# A nanobody against the helical face of a Campylobacter glycosyltransferase

A lysine at the end of a helix is the landmark of this site on a Campylobacter glycosyltransferase, offering a positive charge, a greasy stem and a backbone that can hydrogen-bond. All structures and binding outcomes here are computed, and none has been measured.

Target: MDNYSFSSSGGGVELSFVVPCYNESMNLDSFYLEILNQINTINIQNSKQISCEFIFINDGSTDNTLEILDNLALKDNRVRILNFSRNFGKEAAILAGLQNSSAKATILILLADTFFAFKYILELEHKR

Starting nanobody: EVQLVESGGGLVQAGGSLRLSCVASGIDIDLLILAWYRQPPGNERDWVATILDETTEYADSVKGRFTVSRDNAKNTLYLQMNSLEPEDTATYYCWDETNQIWGQGTLVTVSS

In silico complex, binder last:
Amino acid sequence: MDNYSFSSSGGGVELSFVVPCYNESMNLDSFYLEILNQINTINIQNSKQISCEFIFINDGSTDNTLEILDNLALKDNRVRILNFSRNFGKEAAILAGLQNSSAKATILILLADTFFAFKYILELEHKR
Amino acid sequence: EVQLVESGGGLVQAGGSLRLSCVASGIDIDLLILAWYRQPPGNERDWVATILDETTEYADSVKGRFTVSRDNAKNTLYLQMNSLEPEDTATYYCWDETNQIWGQGTLVTVSS
């Protein structure tokens, strides 16, 4: 099996999911559960326990996005939250997430494209 | 230590129903992210359903037929399975995502 690594910012975990969020209260729980299910599928199929972290960037949301993120962190110690004082935009949120990644490989996930992008990345790793 | 014990499996005719239970010990289930998986004979475990607080998600193959729920007072996770098909035959496992723990499994057999 070929070892393939993306940008790594440290030796903490194997994968970091960087997820910028602005007013995503309706999508966050479902997105998070989909990622968990895909990680578990990979672990089962490869007899592994992939260590990971989730770095959510709350980019000044005006809905209850932060409340939902806080609840996720309470129930999963792999969840980290970067909370911006106001909306600084997607690029700034992404950069902050990447700068705070402790993983050997980092996966950037944009919630609008989560289904296709995440599935494609996992299928490539799964094929190899 | 946290332990998960499944029950309620058995033999059922196609079109029938079963309710599976997963009793947790060692921790309150309201602190957990919980799921059901199933392993058909000769295949790998497949995801069935997950519950996080009030949010539930289901595999496409079971949507509309299966319902995941919990009873915090009984520290029990449930899977209500309706309109069962022979393809639903599998060993069903409870999964604790928070603590990364599997239950022992309960066998469901759906006959035609």

Numbering is sequential along each chain, with no antibody scheme applied. The lysine is the target's K75, approached by all three CDRs, while the nanobody's framework covers the target's N37, N40 and I44. Every edit is to the nanobody, and the starting design is the first running best.

## Around the target's K75

The I33Q candidate is predicted to associate far less readily than the running best. In CDR1, I33 rests against the target's Y32 and K75, and with glutamine the complex cannot be placed reliably. An amide probably makes a poor neighbour for an aromatic ring and a lysine stem.

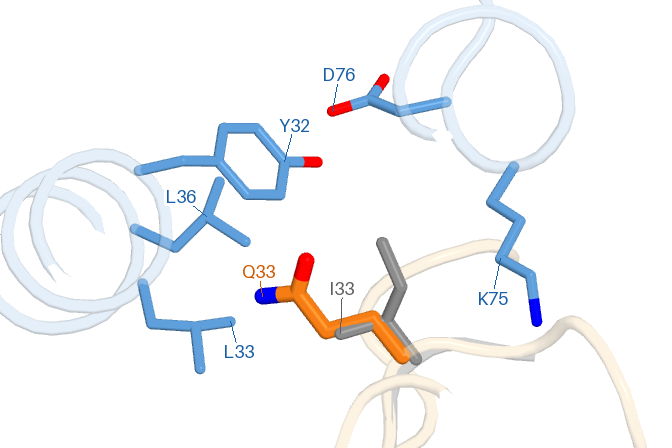
I33Q overlaid on the earlier pose near target Y32 and K75, with the old side chain gray, the new one orange and target residues blue. Throughout, dashed lines are the polar contacts of just the one model drawn; the discussion ignores those that don't recur across predictions.

Given T98Q, the model expects diminished binding. This CDR3 threonine hydrogen-bonds to the backbone of target K75. Glutamine may be too long to do the same, though its placement is too uncertain to tell.

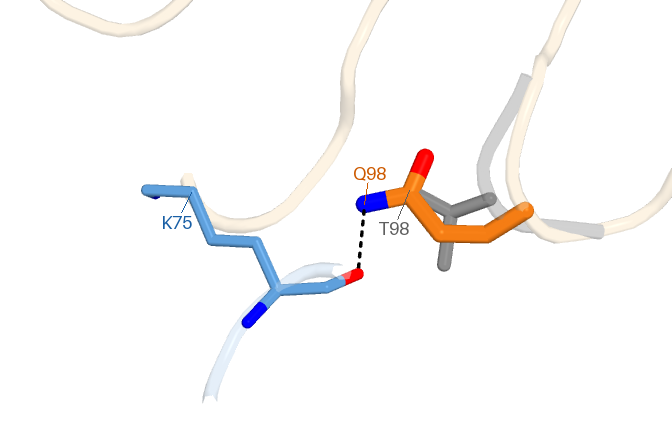
T98Q beside target K75.

## The CDR loops along the helices

Against the target, D30Y+L31I+E57D+Q100N is predicted to perform worse than the running best. D30 and L31 in CDR1 only graze target K75. CDR2's E57 hydrogen-bonds to target S30 and leans on L33, while CDR3's Q100 bonds to target Q49. Shortening both could put those partners out of reach, but no dependable pose confirms it.

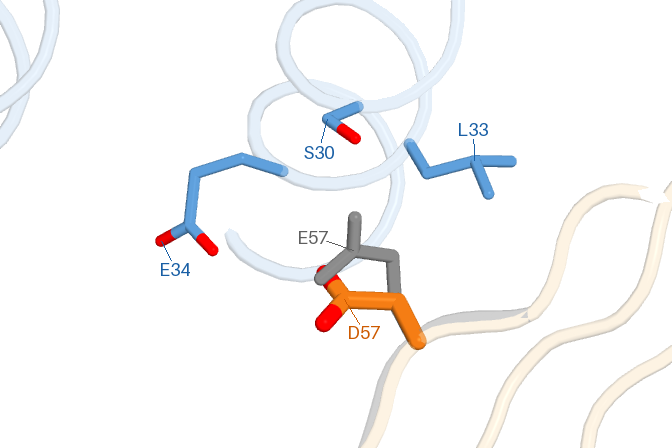
E57D overlaid on the earlier pose near target S30, L33 and E34.

In silico, the affinity of I33L+D53N+T55V+E57D declines sharply. CDR2's D53 hydrogen-bonds to target N71 and forms a salt bridge with K75, which neutral asparagine cannot keep. The candidate also reshapes I33, shortens E57 and removes the hydroxyl of peripheral T55. Its docking is unresolved, and no single edit can be blamed.

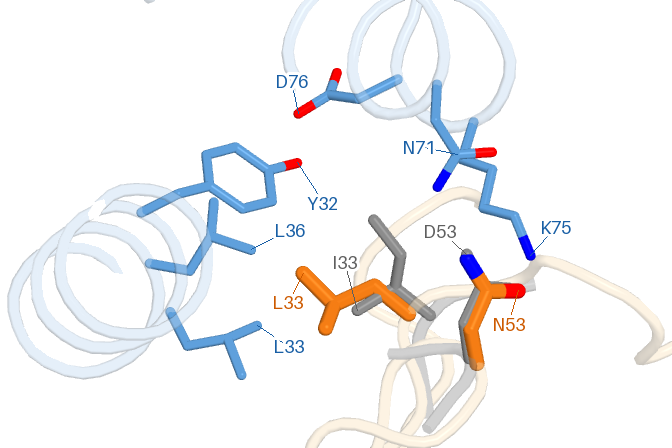
I33L and D53N overlaid on the earlier pose near target Y32, N71 and K75.

Consider D53Y+T55S+T98G+Q100G, which greatly worsens predicted binding. It gives up the charge facing target K75, and the glycines strip CDR3 of side chains at positions bonded to target K75 and Q49. They may loosen the loop too, and no convincing complex emerges.

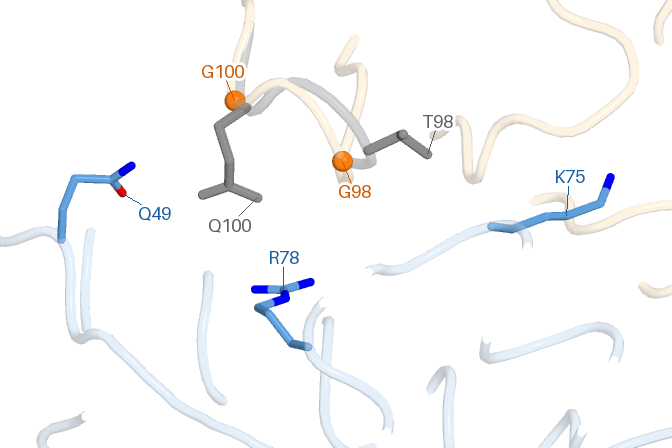
T98G and Q100G overlaid on the earlier pose near target Q49, K75 and R78.

The I33N+T50Q+L52K+E57W candidate should, by the model, associate much less readily. T50, L52 and E57 in CDR2 all lie against target L33. Surrounding that leucine with an amide, a charge and a bulky indole, while making the binder's I33 polar, plausibly spoils the hydrophobic fit. The pose is left undefined.

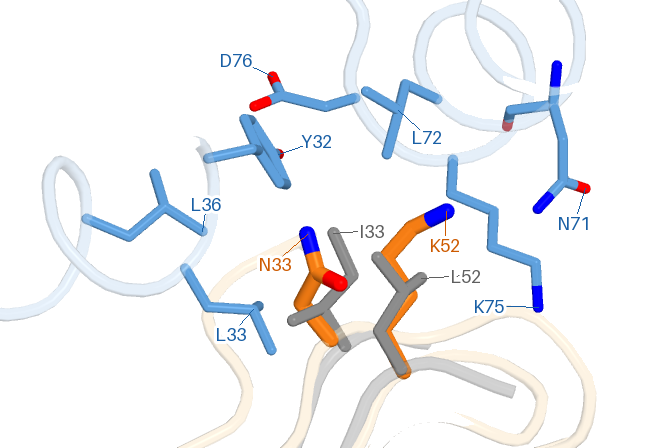
L52K and I33N overlaid on the earlier pose near target Y32, L33 and K75.

With D30Q+I33V+D53N+E57R, expected binding is greatly diminished. Two acids near target K75 are neutralized, I33 loses a carbon, and the residue facing target S30 turns positive. Weaker attraction to the lysine is one possible cause, but there is no trustworthy pose to inspect.

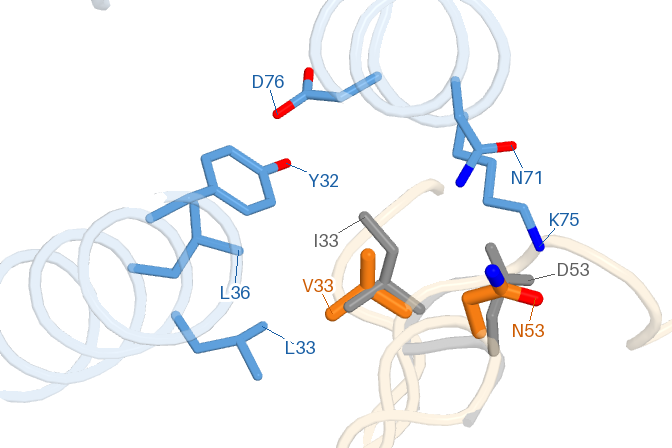
I33V and D53N overlaid on the earlier pose near target Y32, N71 and K75.

## The rim of the interface

The T98N form performs far worse than the running best in the prediction, and finds no secure placement. Asparagine, like glutamine, can hydrogen-bond, yet neither replaces threonine against the backbone of target K75. I infer that the compact, branched shape and the position of the hydroxyl matter more than polarity alone.

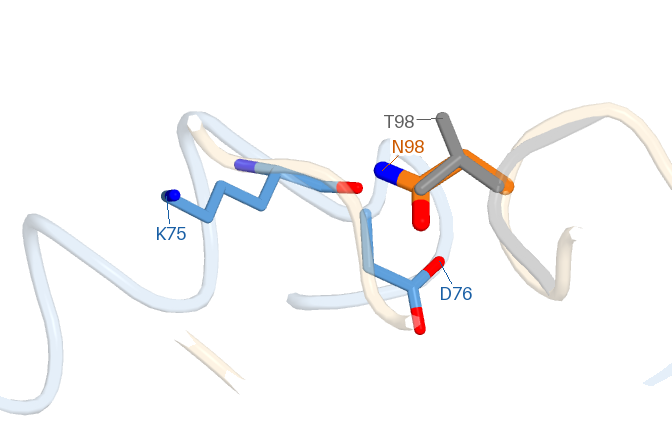
T98N overlaid on the earlier pose near target K75 and D76.

The computed affinity of L31Y+L52Y+D53Y+Q100K is about level with the running best. The nanobody, however, moves. Its Y31, Y52 and Y53 now meet target L95, F88 and E91, respectively, in place of the contacts around L33 and K75. Its K100 bonds to the backbone of target N83, and its D28 backbone to target Q99. This is a different binding mode, and it is not carried forward.

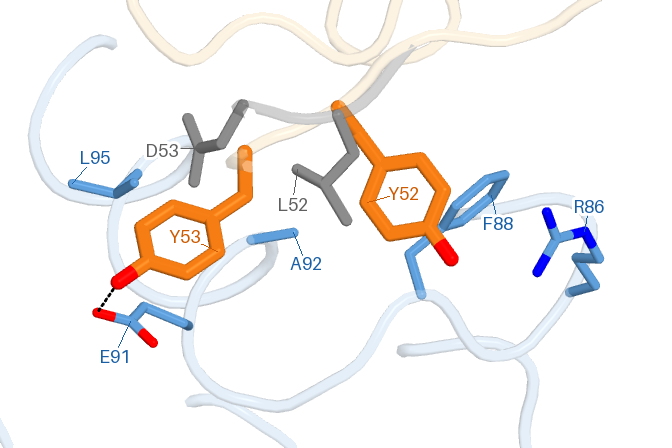
L52Y and D53Y near target F88, E91 and L95, with the old binder laid onto the new pose.

Take T55K, which leaves predicted binding roughly unchanged. The CDR2 threonine just brushes target D29, S30 and L33. Lysine might be expected to pair with that aspartate, but the nanobody repositions and K55 finds no lasting partner. Threonine stays.

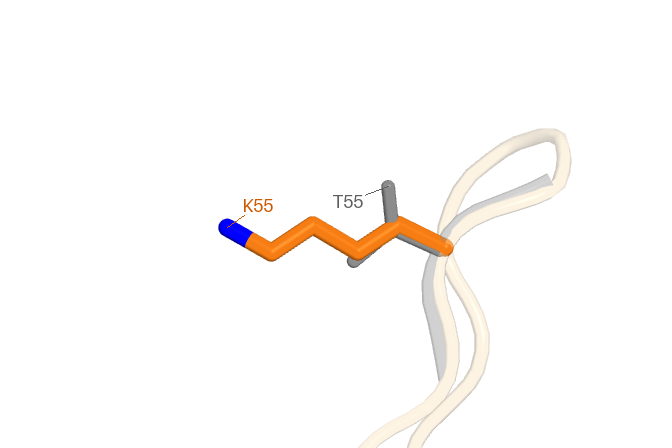
T55K with the old binder laid onto the new pose and no target residue close enough to draw.

## Beside the target's Y32 and L33

The L31M+I33L+D53I+T55S candidate is modelled as associating far less readily, without a settled pose. L31 and T55 make only glancing contacts, so suspicion falls on the reshaped I33 and on D53, whose replacement can neither pair with target K75 nor bond to N71. These effects cannot be separated.

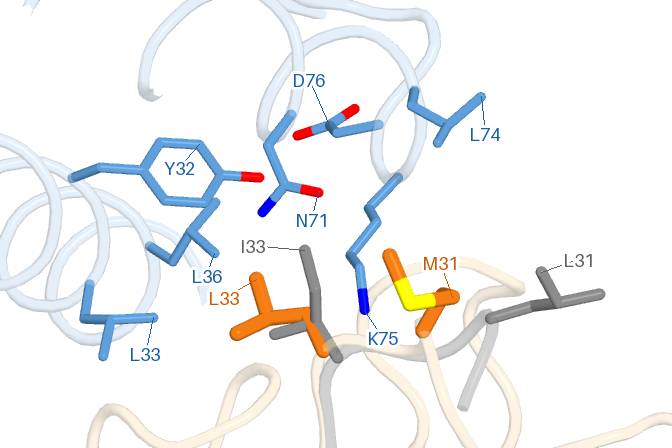
I33L and L31M overlaid on the earlier pose near target Y32, N71 and K75.

Given I33E, the model expects much weaker binding and offers no reliable complex. An acid near target K75 looks attractive, but this position also lies against target Y32. Partly burying a carboxylate there probably costs more than any charge pairing returns.

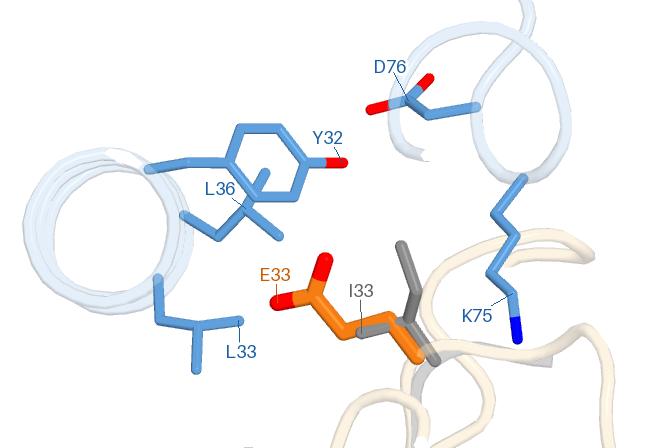
I33E overlaid on the earlier pose near target Y32, K75 and D76.

Against the target, T50I is predicted to perform far better than the running best. Both side chains touch target L33, but isoleucine keeps threonine's branching while trading the hydroxyl for more hydrocarbon, which likely covers the leucine better. The binder's T55 now settles against that leucine too. This candidate becomes the running best.

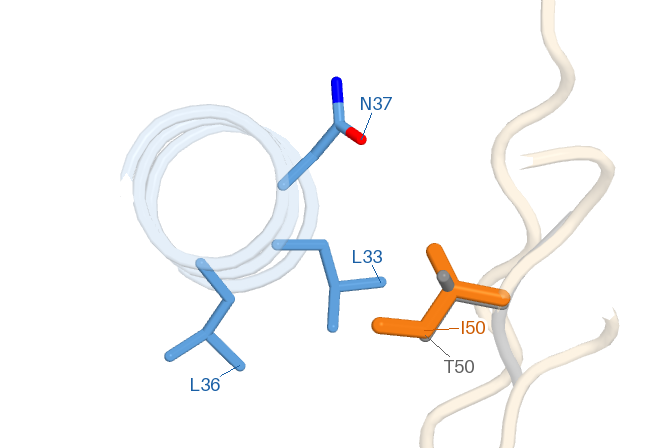
T50I beside target L33, L36 and N37.

In silico, I29V+L31K+T56L+E57Q improves affinity over the T50I design. Positions 29 in CDR1 and 56 in CDR2 make no steady contact before or after, and 31 still only grazes target K75. Q57 stays against target L33 and bonds to the backbone of S30, while the binder's L52 gains target L72. Losing a negative charge near target E34 may help, but no edit is tested alone. All four are carried forward.

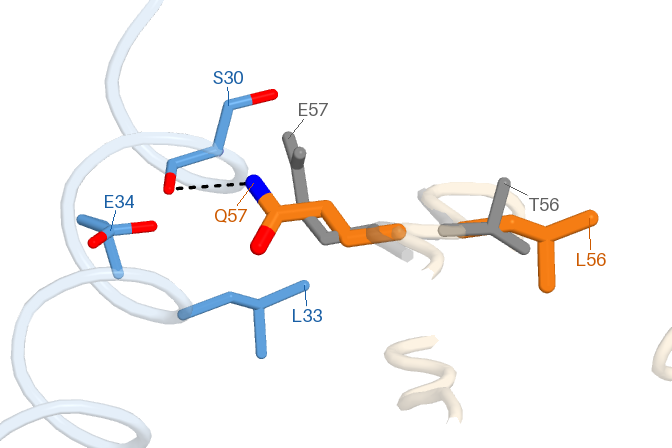
E57Q and T56L near target S30, L33 and E34.

## CDR3 and the hydrophobic centre

Consider I33L+I50V+W95R+Q100M, which severely worsens predicted binding. It alters the binder's I33, trims I50 against target L33, and removes the amide bonded to target Q49. In CDR3, it also puts a charge where W95 skims target N40. With the pose uncertain, any of these could be responsible.

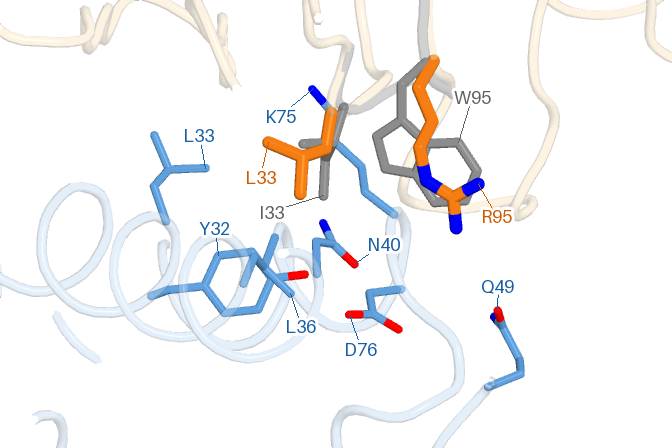
I33L and W95R overlaid on the earlier pose near target Y32, L36, N40 and K75.

The E97Q candidate is predicted to associate less readily than the running best. In CDR3, glutamine keeps glutamate's contact with target L36 and its hydrogen bond to N40, but loses the salt bridge to R78. The binder's I33 picks up target L36, apparently without compensating. Since the shape hardly changes, the charge is the likely difference.

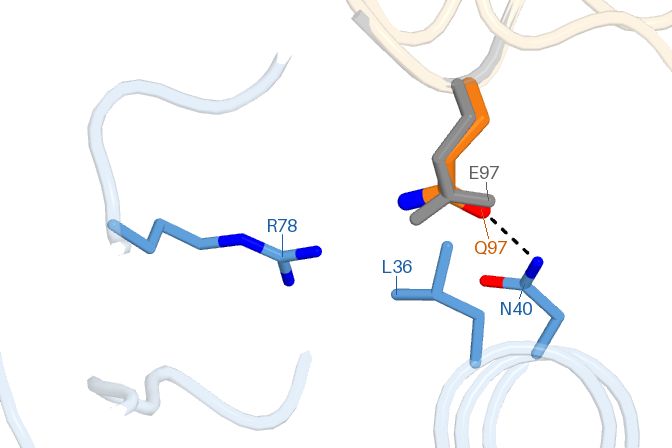
E97Q beside target L36, N40 and R78.

With I33A, expected binding drops steeply and the pose becomes unreliable. Alanine is nonpolar but presumably too small to reach target Y32 and K75. Together with the glutamine and glutamate results, this suggests the position needs both bulk and hydrophobicity.

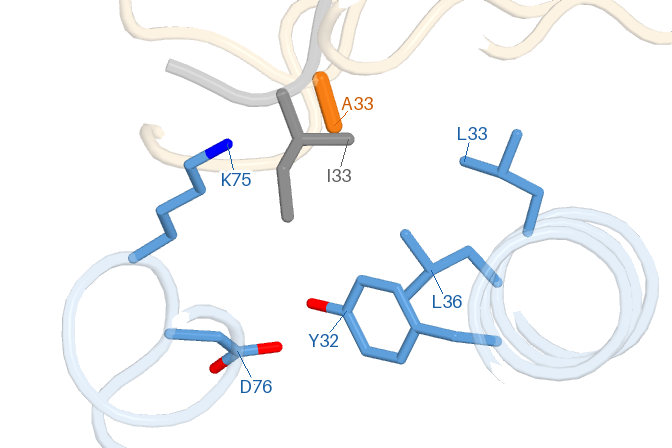
I33A overlaid on the earlier pose near target Y32, L36 and K75.

## What this surface asks of a binder

The best design overall carries I29V+L31K+T50I+T56L+E57Q. It is predicted to bind far better than the starting nanobody, with moderate confidence in the modelled interface.

Final nanobody: EVQLVESGGGLVQAGGSLRLSCVASGIDVDKLILAWYRQPPGNERDWVAIILDETLQYADSVKGRFTVSRDNAKNTLYLQMNSLEPEDTATYYCWDETNQIWGQGTLVTVSS

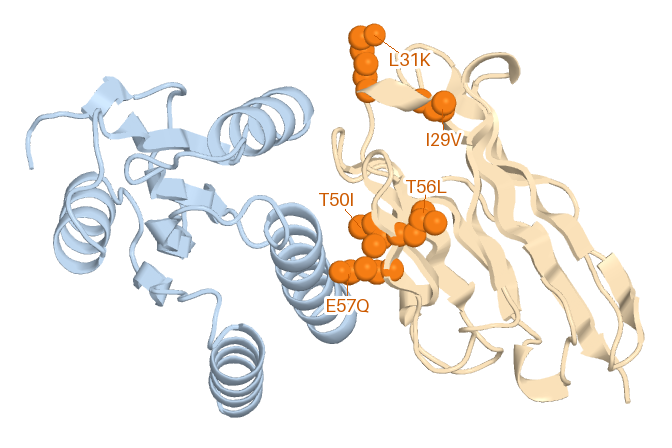
The whole final complex, with the target pale blue, the binder pale orange and side chains that differ from the start as orange spheres.

The predictions favor a hydrophobic centre: the binder's I33 against target Y32 and K75, I50 against target L33, and L52 spanning target Y32, L33 and L72. Around it they favor the binder's E97 opposite target R78 and T98 at the backbone of target K75. An acid at 53, facing target K75, also looks useful, although it is never edited alone. The binder's Q57 and Q100 supply hydrogen bonds to target S30 and Q49. Framework Y37, R45, W47 and W102 cover the target's N37, N40 and I44, but remain untested.

On these predictions, avoid polar, charged or tiny side chains at binder position 33, amides at 98, and neutralizing 97. Leucine and valine at 33 appear only in combinations, all predicted to bind much more weakly, so isoleucine remains the best-supported choice there.